Designing a nanobody against the GntR-family regulator YhcF

Target, the DNA-binding transcriptional regulator YhcF from Actinomycetes (possibly one domain of it): MDESRPIFIQIAEQIENDIIDGSLPEGGQIPSTNEFAAFLRVNPATALKGVTRLVDDGIVEKRRGIGMFVTIGARERLVERRRAGFAAEFLRPLIIEAEKLGIDIDELAGMLRAERIQS

Starting nanobody, numbered sequentially along the chain: QVQLQESGGGLVQAGGSLRLSCTASGRTSSLRVMGWFRQAPGKEREFVATVLWAVSLADYADSVKGRFTISRDNAKNTVYLQMNSLKPEDTAVYYCAATEGYPLRSVSEVDYWGQGTQVTVSS

Predicted starting complex, target first:
């Protein structure tokens, strides 16, 4: 866990990442707040705050007497949200740093193509 | 019961990298947490890294933070330990560990052990 960021945000983001990459399928069950708290050795209120954020966003839902589950359509909504924020979170910082280093747009595009081929 | 099988150990120079794998078989549906411990010659077995099985939440011993990354592939019932920037102090037998409970950070919490794989880091 990154100590510079609130733990409840990291819990929520990791669950979202697992949904986006498919390792946690829609309709899949997630651990309870108590199980998160036990694993991470954090205050249960912190784990609850992370899970509650996902419930409020419609990403997970409680099924009475059964547990917490990923909602149908959650992946598409998360992907759409991540795409909408992509430029501000990743492209703008990249462009600013490239300008500092004297990397013009054509060179940057070439570097991106080279990195994709290697991955 | 559950069987754990490690692989990927070996000899590497300081600063190098290795990736360990551990595959679980048997009645694995009850597993909740998997992880890695290690035991250097003459020392007690110590915690290295742990990962929650249902979600990719992980934690690490302070001595390996930033250098080691644990990950899982649920489809293969496998956990990985990517070890970068290896030091002679990382030399040990590495054991895969699993539990049906929470957490997994001490020997007493482990329900199942692997056979171990040797990692040797030369200076």
């Amino acid at each position: 866990m990154d100590e510079s960021r609130p733990i409840f945000i990291q819990i929520a983001e990791q669950i979202e990442n697992d949904i986006i990459d498919g390792s946690l399928p829609e309709g899949g069950q997630i651990p309870s707040t108590n199980e998160f708290a036990a694993f991470l050795r954090v205050n249960p209120a912190t784990a609850l705050k992370g899970v509650t954020r996902l419930v409020d966003d419609g990403i997970v839902e409680k099924r009475r007497g059964i547990g917490m589950f990923v909602t149908i359509g959650a992946r598409e909504r998360l992907v759409e949200r991540r795409r909408a924020g992509f430029a501000a979170e990743f492209l703008r910082p990249l462009i600013i740093e490239a300008e500092k280093l004297g990397i013009d747009i054509d060179e940057l595009a070439g570097m991106l193509r080279a990195e994709r081929i290697q991955s | 019961q559950v069987q754990l099988q490690e692989s990927g150990g070996g000899l590497v120079q300081a600063g190098g990298s290795l990736r360990l794998s551990c595959t679980a078989s048997g009645r694995t549906s009850s597993l909740r947490v998997m992880g890695w411990f290690r035991q250097a010659p003459g020392k007690e077995r110590e915690f290295v890294a742990t990962v929650l099985w249902a979600v990719s939440l992980a934690d690490y011993a302070d001595s390996v933070k930033g250098r080691f990354t644990i990950s899982r592939d649920n489809a293969k019932n496998t956990v990985y330990l990517q070890m970068n920037s290896l030091k002679p102090e990382d030399t040990a037998v590495y054991y895969c560990a699993a539990t049906e409970g929470y957490p997994l950070r001490s020997v007493s919490e482990v329900d199942y052990w692997g056979q171990g794989t040797q990692v040797t880091v030369s200076s």

All structures and binding outcomes here are computed predictions, with no measurements behind them.

Candidate 1. The binder edits are Ala58Gly and Tyr102His. Ala58 grazes target Met1 and Phe39, while Tyr102, in CDR3, rests on target Glu35, Ala38 and Phe39. Under these edits, predicted affinity holds about steady, so the starting design remains the template. His102 gives up Phe39 but keeps the other contacts, suggesting that a smaller ring can serve here.

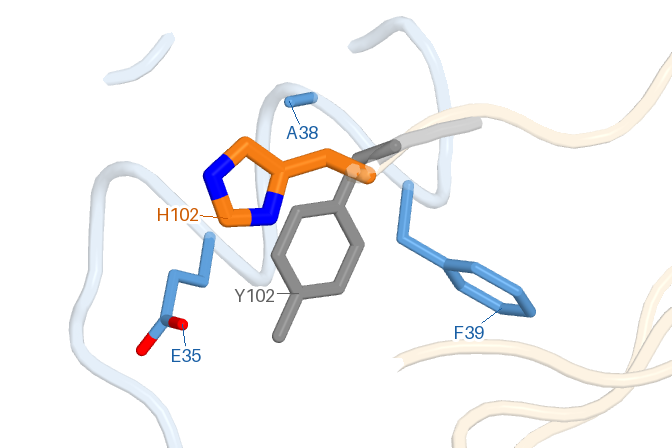
Tyr102His beside target Glu35, Ala38 and Phe39, with the old side chain gray, the new one orange and target residues blue. Here and below, any dashes link polar atoms that lie close in one sampled model; the discussion ignores those that don't recur across predictions.

Candidate 2. The edits are Val55Ile, Ser56Ile and Glu109Asp. In CDR2, Val55 touches target Gln14, Ile15, Pro31 and Phe36, and Ser56 meets Gln14 and hydrogen-bonds to Asp18. Binder Glu109 pairs with target Arg41. In this variant, predicted recognition is far poorer. No reliable pose emerges, so CDR2 crowding and a lost hydroxyl are only possible explanations.

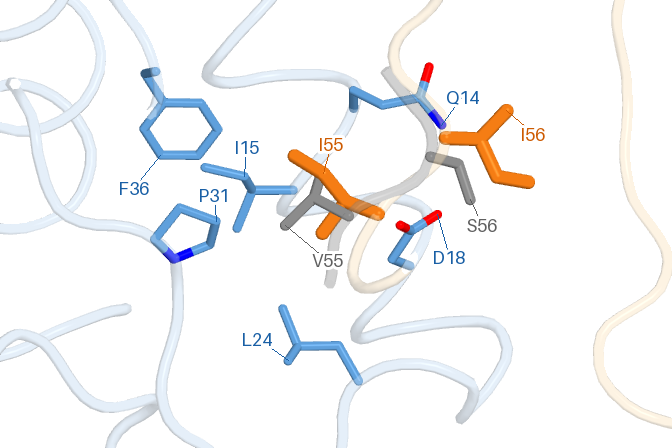
Val55Ile and Ser56Ile near target Gln14, Ile15, Asp18 and Phe36.

Candidate 3. This combines Pro103Ile and Val107Glu in CDR3. Pro103 skims target Ala38, Phe39 and Arg41, and Val107 has no lasting contact. Predicted affinity stays about the same, and the template stands. Ile103 settles on Ala38 and Glu107 stays clear of the target. Binder Tyr102 trades packing for a hydrogen bond to target Glu35, so gains and losses may cancel.

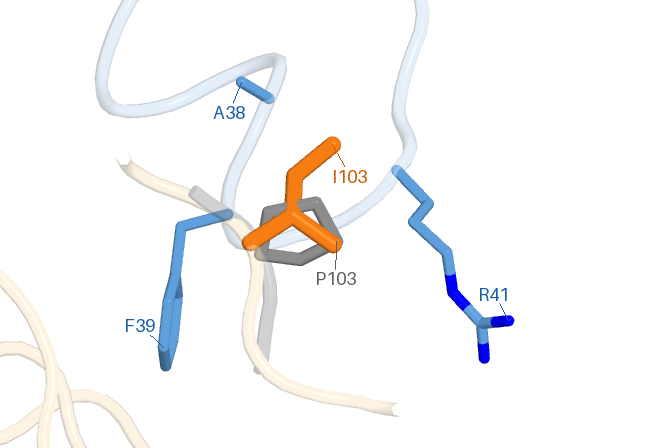
Pro103Ile near target Ala38, Phe39 and Arg41.

Candidate 4. The edits are Ser56Glu, Leu57Ser and Pro103Arg. Ser56 bonds to target Asp18, Leu57 lies against target Met1, Gln14, Phe36 and Phe39, and Pro103 is peripheral. The set is worth a look because it sharply impairs predicted binding. The complex cannot be placed with confidence. Plausibly, Glu56 repels Asp18 and serine leaves the aromatic patch uncovered.

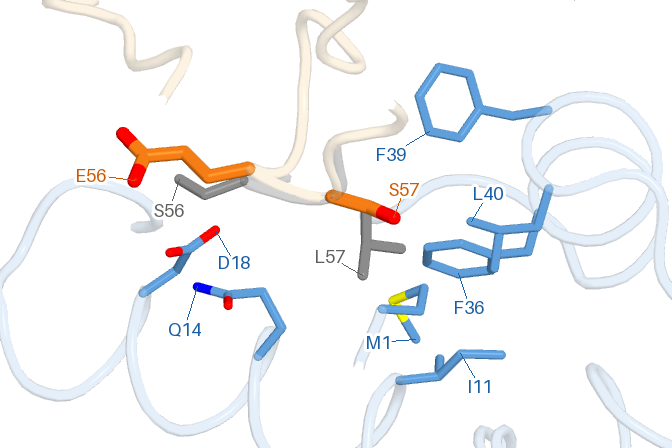
Leu57Ser and Ser56Glu laid onto the template's pose, near target Asp18, Phe36 and Phe39.

Candidate 5. Here we have Val55Ala, Leu57Val and Tyr102Asp. Between them, the old side chains cover target Ile15, Phe36 and Phe39, and Tyr102 also meets Glu35. The variant's predicted affinity decreases steeply, and its pose is uncertain. Every edit removes nonpolar surface, and Asp102 would bring an acid near Glu35, so several causes are possible.

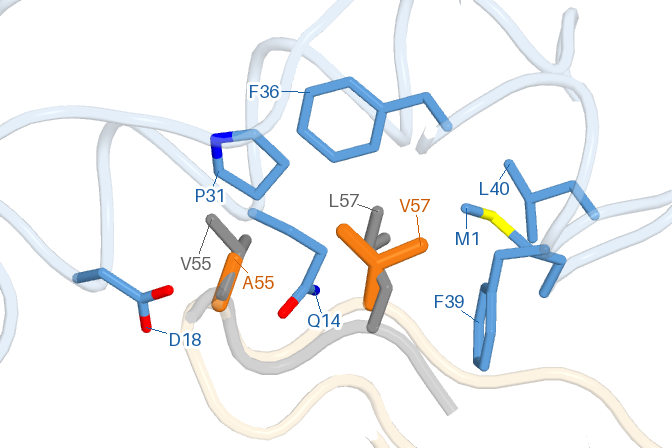
Leu57Val and Val55Ala near target Gln14, Phe36 and Phe39.

Candidate 6. The edits are Leu52Glu, Ser56Arg and Leu57Lys, all in CDR2. Both leucines contact target Phe36 and Phe39, and Ser56 bonds to Asp18. The variant shows greatly reduced predicted binding, with no dependable pose. Burying charges against phenylalanines probably costs more than Arg56 could recover from Asp18.

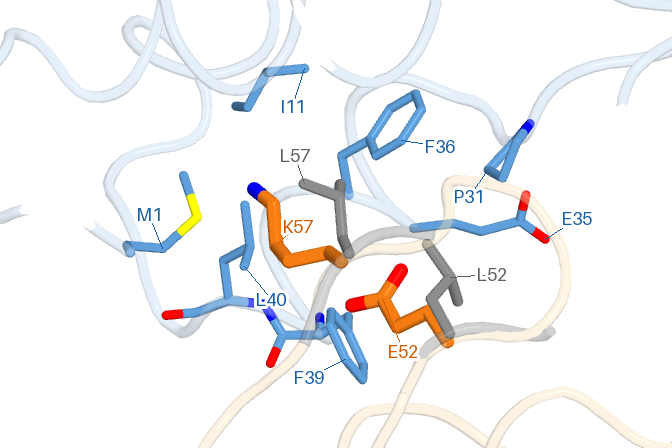
Leu57Lys and Leu52Glu laid onto the template's pose, near target Glu35, Phe36 and Phe39.

Candidate 7. This pairs Thr50Ile with Tyr102Phe. Both old residues touch target Phe39, and Tyr102 also reaches Glu35 and Ala38. Under these edits, predicted affinity goes up, and this becomes the template. Ile50 keeps Phe39, while Phe102 lies against Pro31, Glu35 and Phe39. Binder Arg32 and Asp59 gain salt bridges to target Glu35 and Arg41, respectively. Dropping hydroxyls may suit this greasy surface, though neither edit is tested alone.

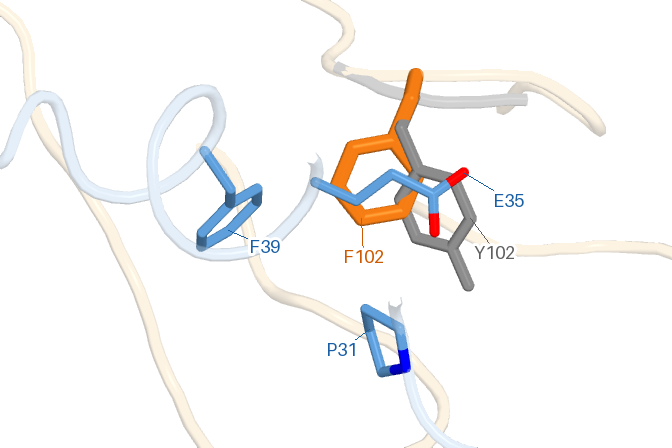
Tyr102Phe beside target Pro31, Glu35 and Phe39, with the old binder laid onto the new pose.

Candidate 8. The edits are Ala54Gln, Val55Ala and Leu57Ile. In the new template, Ala54 brushes the target around Leu24 and Pro31, Val55 meets Ile15 and Ile30, and Leu57 meets Gln14, Phe36 and Leu40. Predicted recognition is poorer in this variant. Ile57 spreads to target Ile11, Ile15 and Phe39, but Gln54 and Ala55 make only glancing contact. Losing the valine's packing may outweigh that wider reach.

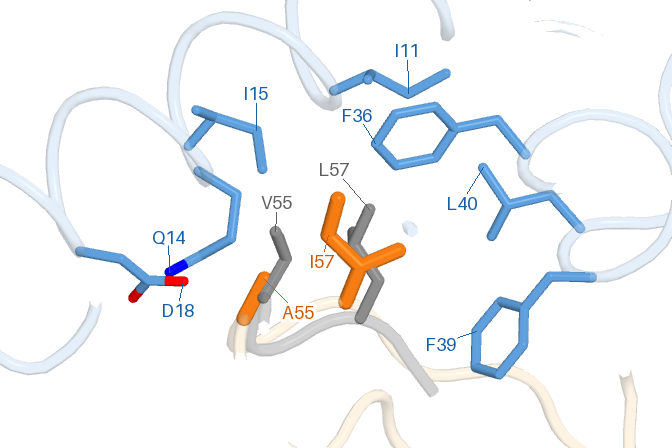
Leu57Ile and Val55Ala near target Ile11, Ile15, Phe36 and Phe39.

Candidate 9. Next come Leu52Pro and Leu57Phe. Leu52 covers target Pro31, Phe36 and Phe39, and Leu57 touches Gln14, Phe36 and Leu40. Predicted affinity goes down sharply. Phe57 reaches more of the target, but Pro52 keeps only Phe39, and binder Val55 leaves target Ile15 and Ile30. Proline or the bulky ring may distort how CDR2 sits.

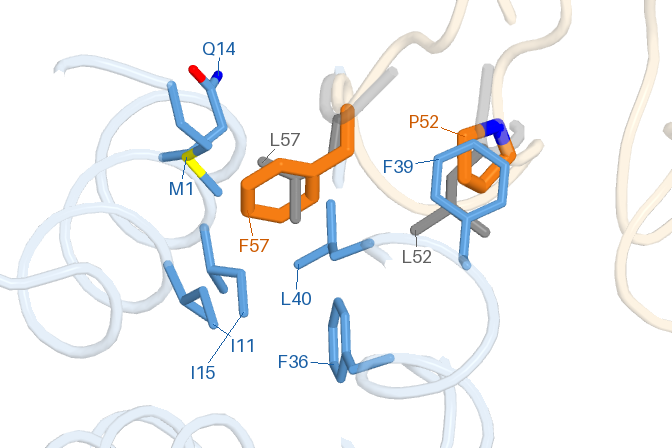
Leu57Phe and Leu52Pro near target Ile15, Phe36 and Phe39.

Candidate 10. The edits are Ser56Tyr, Ala58Val and Pro103Ala. Ser56 touches target Gln14 and bonds to Asp18 through both backbone and side chain, while Ala58 and Pro103 lightly touch target Phe39 and its neighbors. The set is worth a look because it improves predicted binding, and it becomes the template. Tyr56 keeps Gln14 and the backbone bond, and Val58 and Ala103 remain marginal. Binder Ala54, Val55 and Leu57 regain target Pro31, Gln14 and Phe39, respectively, so CDR2 may be better seated.

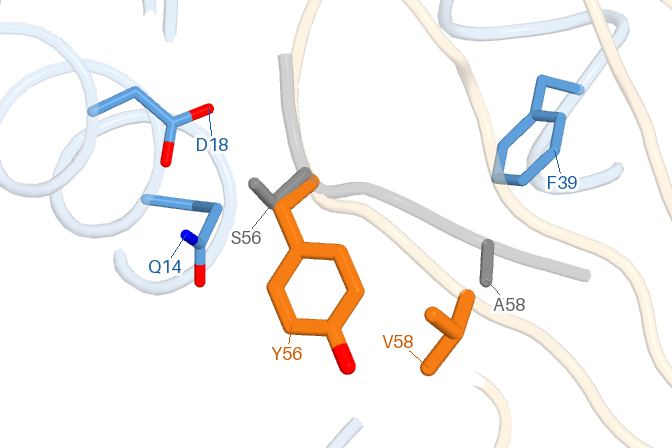
Ser56Tyr and Ala58Val near target Gln14, Asp18 and Phe39.

Candidate 11. This combines Leu52Trp, Tyr56Leu and Phe102Pro. Leu52 contacts target Phe36 and Phe39, and Tyr56 rests on Gln14. Phe102 meets target Pro31 and Glu35 and now shares a backbone hydrogen bond with Phe39. The variant's predicted affinity decreases greatly. Trp52 loses Phe36, Leu56 loses Gln14, and Pro102 loses Pro31 and the backbone bond. Proline lacks an amide hydrogen, which may explain that broken bond.

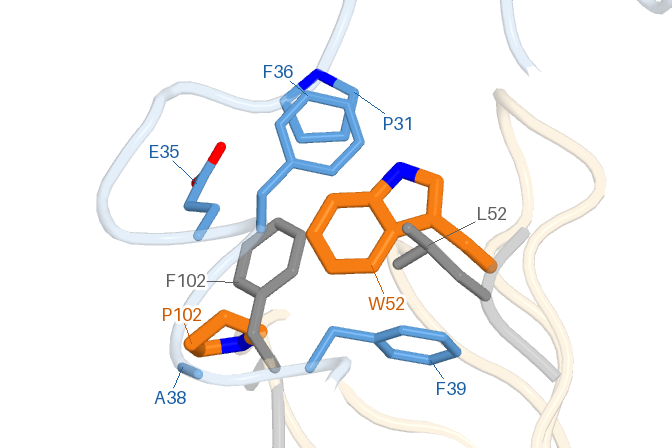
Phe102Pro and Leu52Trp near target Pro31, Glu35, Phe36 and Phe39.

Candidate 12. The edits are Ile50Thr and Ala54Tyr. Ile50 touches target Phe39, and Ala54 sits against target Pro31. The variant shows much weaker predicted binding. Thr50 still reaches Phe39, but Tyr54 merely skims the surface around Pro31, and binder Phe102 loses that proline too. The ring may be too large here, though the return to threonine could contribute.

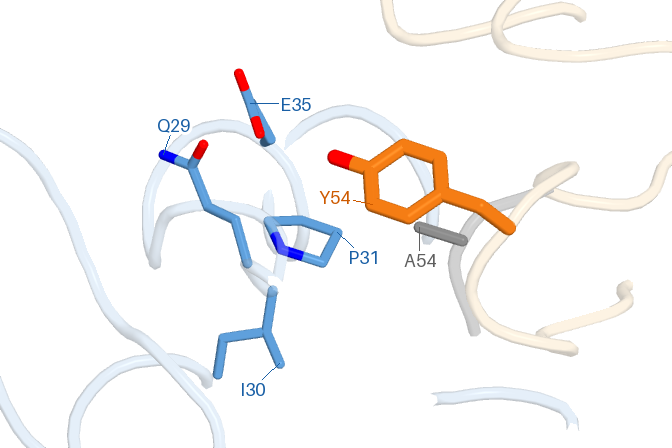
Ala54Tyr near target Gln29, Ile30, Pro31 and Glu35.

Candidate 13. Here the edits are Tyr56Met, Leu57Met and Ala103Phe. Tyr56 and Leu57 share target Gln14, Leu57 also covers Met1, Phe36 and Phe39, and Ala103 grazes Ala38. Under these edits, predicted affinity goes down a long way. Met57 keeps both phenylalanines and Phe103 meets Ala38, but Met56 leaves Gln14, and binder Arg72 loses its salt bridge to target Asp18. Flexible methionines may hold CDR2 less precisely.

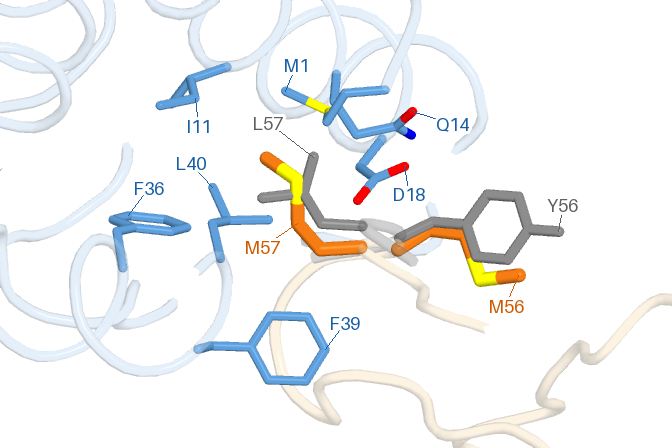
Leu57Met and Tyr56Met near target Gln14, Asp18, Phe36 and Phe39.

Candidate 14. This pairs Leu57Phe with Arg105Tyr. Leu57 sits on the target's Phe36 and Phe39. Arg105, in CDR3, hydrogen-bonds to the backbone of target Phe39 and lies against Arg41 despite their like charges. Predicted recognition is much poorer, and no convincing pose results. Removing the charge conflict may not compensate for losing arginine's bond or crowding position 57.

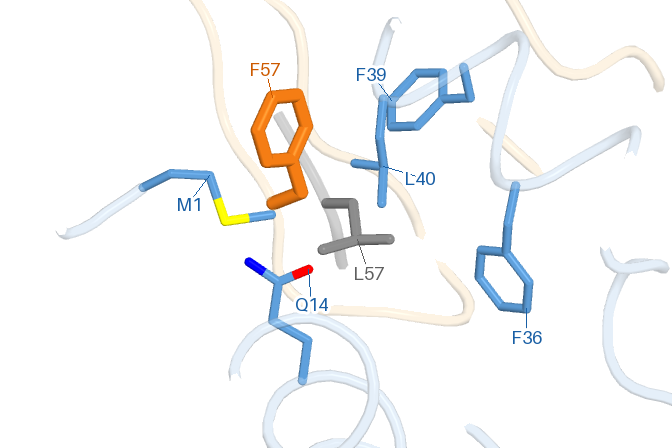
Leu57Phe near target Gln14, Phe36, Phe39 and Leu40.

Candidate 15. The edits are Tyr56Thr and Phe102Ile. Tyr56 contacts target Gln14 and Asp18, while Phe102 contacts target Pro31, Glu35 and the Phe39 backbone. Predicted affinity goes down. Thr56 adds a hydrogen bond to Asp18, but binder Arg72 loses its bridge there, and Ile102 keeps only Glu35. A branched side chain probably fits less well than a flat ring at 102.

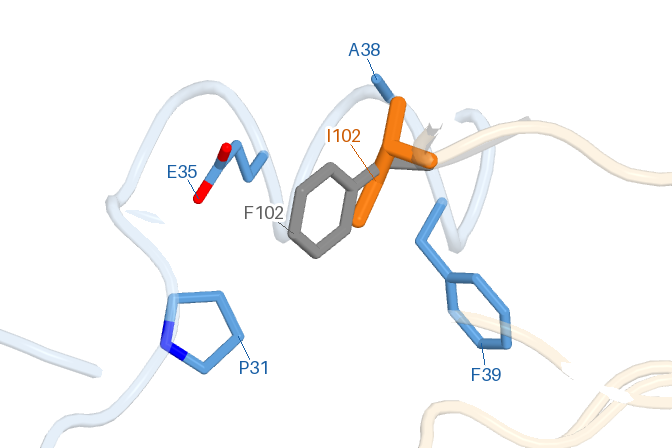
Phe102Ile near target Pro31, Glu35, Ala38 and Phe39.

Candidate 16. Next are Val51Ser and Arg105Pro. Val51 hardly reaches target Phe39, whereas Arg105 bonds to its backbone and leans on Arg41. The pair is worth a look because it severely impairs predicted binding. There is no trustworthy pose to inspect. Proline cannot supply arginine's bond and may bend CDR3, while Ser51 could loosen the nanobody's own packing.

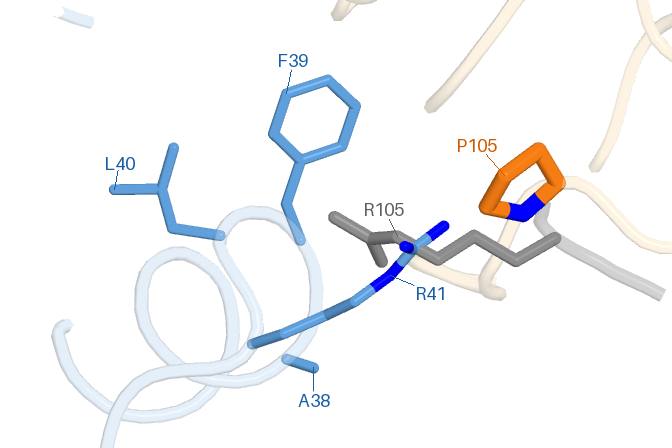
Arg105Pro near target Ala38, Phe39, Leu40 and Arg41.

Candidate 17. Ile50Thr and Tyr56Ser restore two starting residues. Ile50 touches target Phe39, and Tyr56 contacts Gln14 and Asp18. The variant's predicted affinity decreases. Both replacements keep those contacts, and Ser56 regains its side-chain bond to Asp18. However, binder Val55 loses target Gln14, and Phe102 loses Pro31 and its backbone bond. Ile50, Tyr56 or both seem to help position their neighbors.

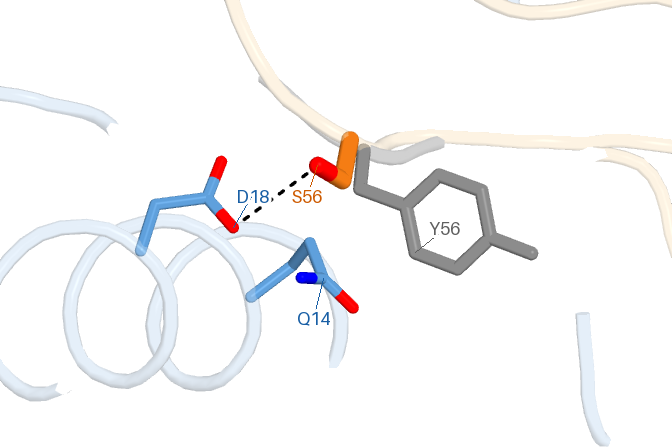
Tyr56Ser beside target Gln14 and Asp18.

Candidate 18. The edits are Val55Leu, Phe102Met and Arg105Ser. Val55 nestles against target Gln14, Ile15 and Phe36, while Phe102 and Arg105 both bond to the backbone of target Phe39. The variant shows far weaker predicted binding. Leu55 shifts to target Leu24 and Pro31, and although Met102 and Ser105 keep their packing, both bonds disappear. A displaced CDR2 and a looser CDR3 probably share the cost.

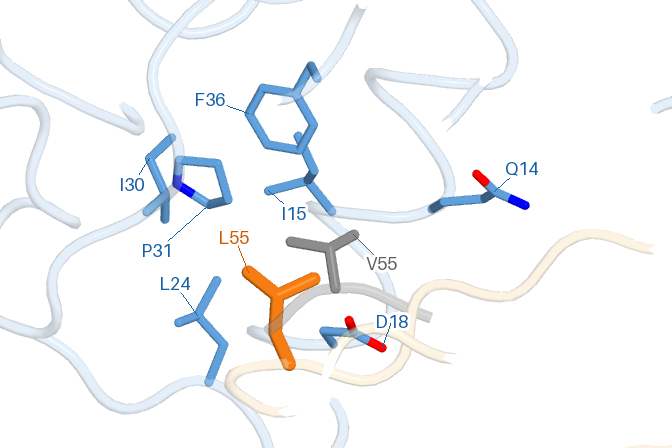
Val55Leu near target Ile15, Leu24, Pro31 and Phe36.

The best design overall is candidate 10, carrying Thr50Ile, Ser56Tyr, Ala58Val, Tyr102Phe and Pro103Ala. It is predicted to bind far better than the start, with moderate confidence in its modelled interface.

Final sequence: QVQLQESGGGLVQAGGSLRLSCTASGRTSSLRVMGWFRQAPGKEREFVAIVLWAVYLVDYADSVKGRFTISRDNAKNTVYLQMNSLKPEDTAVYYCAATEGFALRSVSEVDYWGQGTQVTVSS

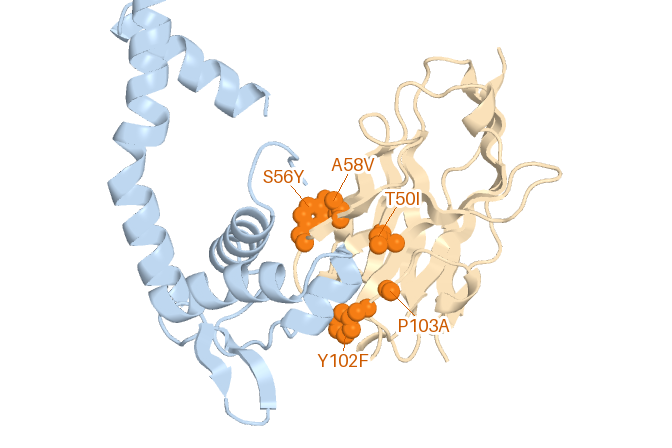
The final complex, with the target pale blue, the binder pale orange and side chains that differ from the start as orange spheres.

For this target, the predictions favor close nonpolar packing around its Phe36 and Phe39, supplied by binder Val33, Ile50, Leu52, Val55 and Leu57. They favor a small binder residue at 54 beside target Pro31, and tyrosine at 56 against target Gln14, with its backbone and binder Arg72 holding target Asp18. In CDR3, they favor an aromatic ring at 102, preferably phenylalanine, and arginine at 105, both bonding to the backbone of target Phe39. Binder positions 58, 103 and 107 tolerate some change.

The predictions argue against charges or size changes at binder positions 52 and 57, resizing Val55, bulk at 54, and proline at 52, 102 or 105. Extra contacts at position 57, or an extra hydrogen bond to target Asp18, do not by themselves signal a better design. Since every candidate combines edits, these preferences for individual positions remain inferences.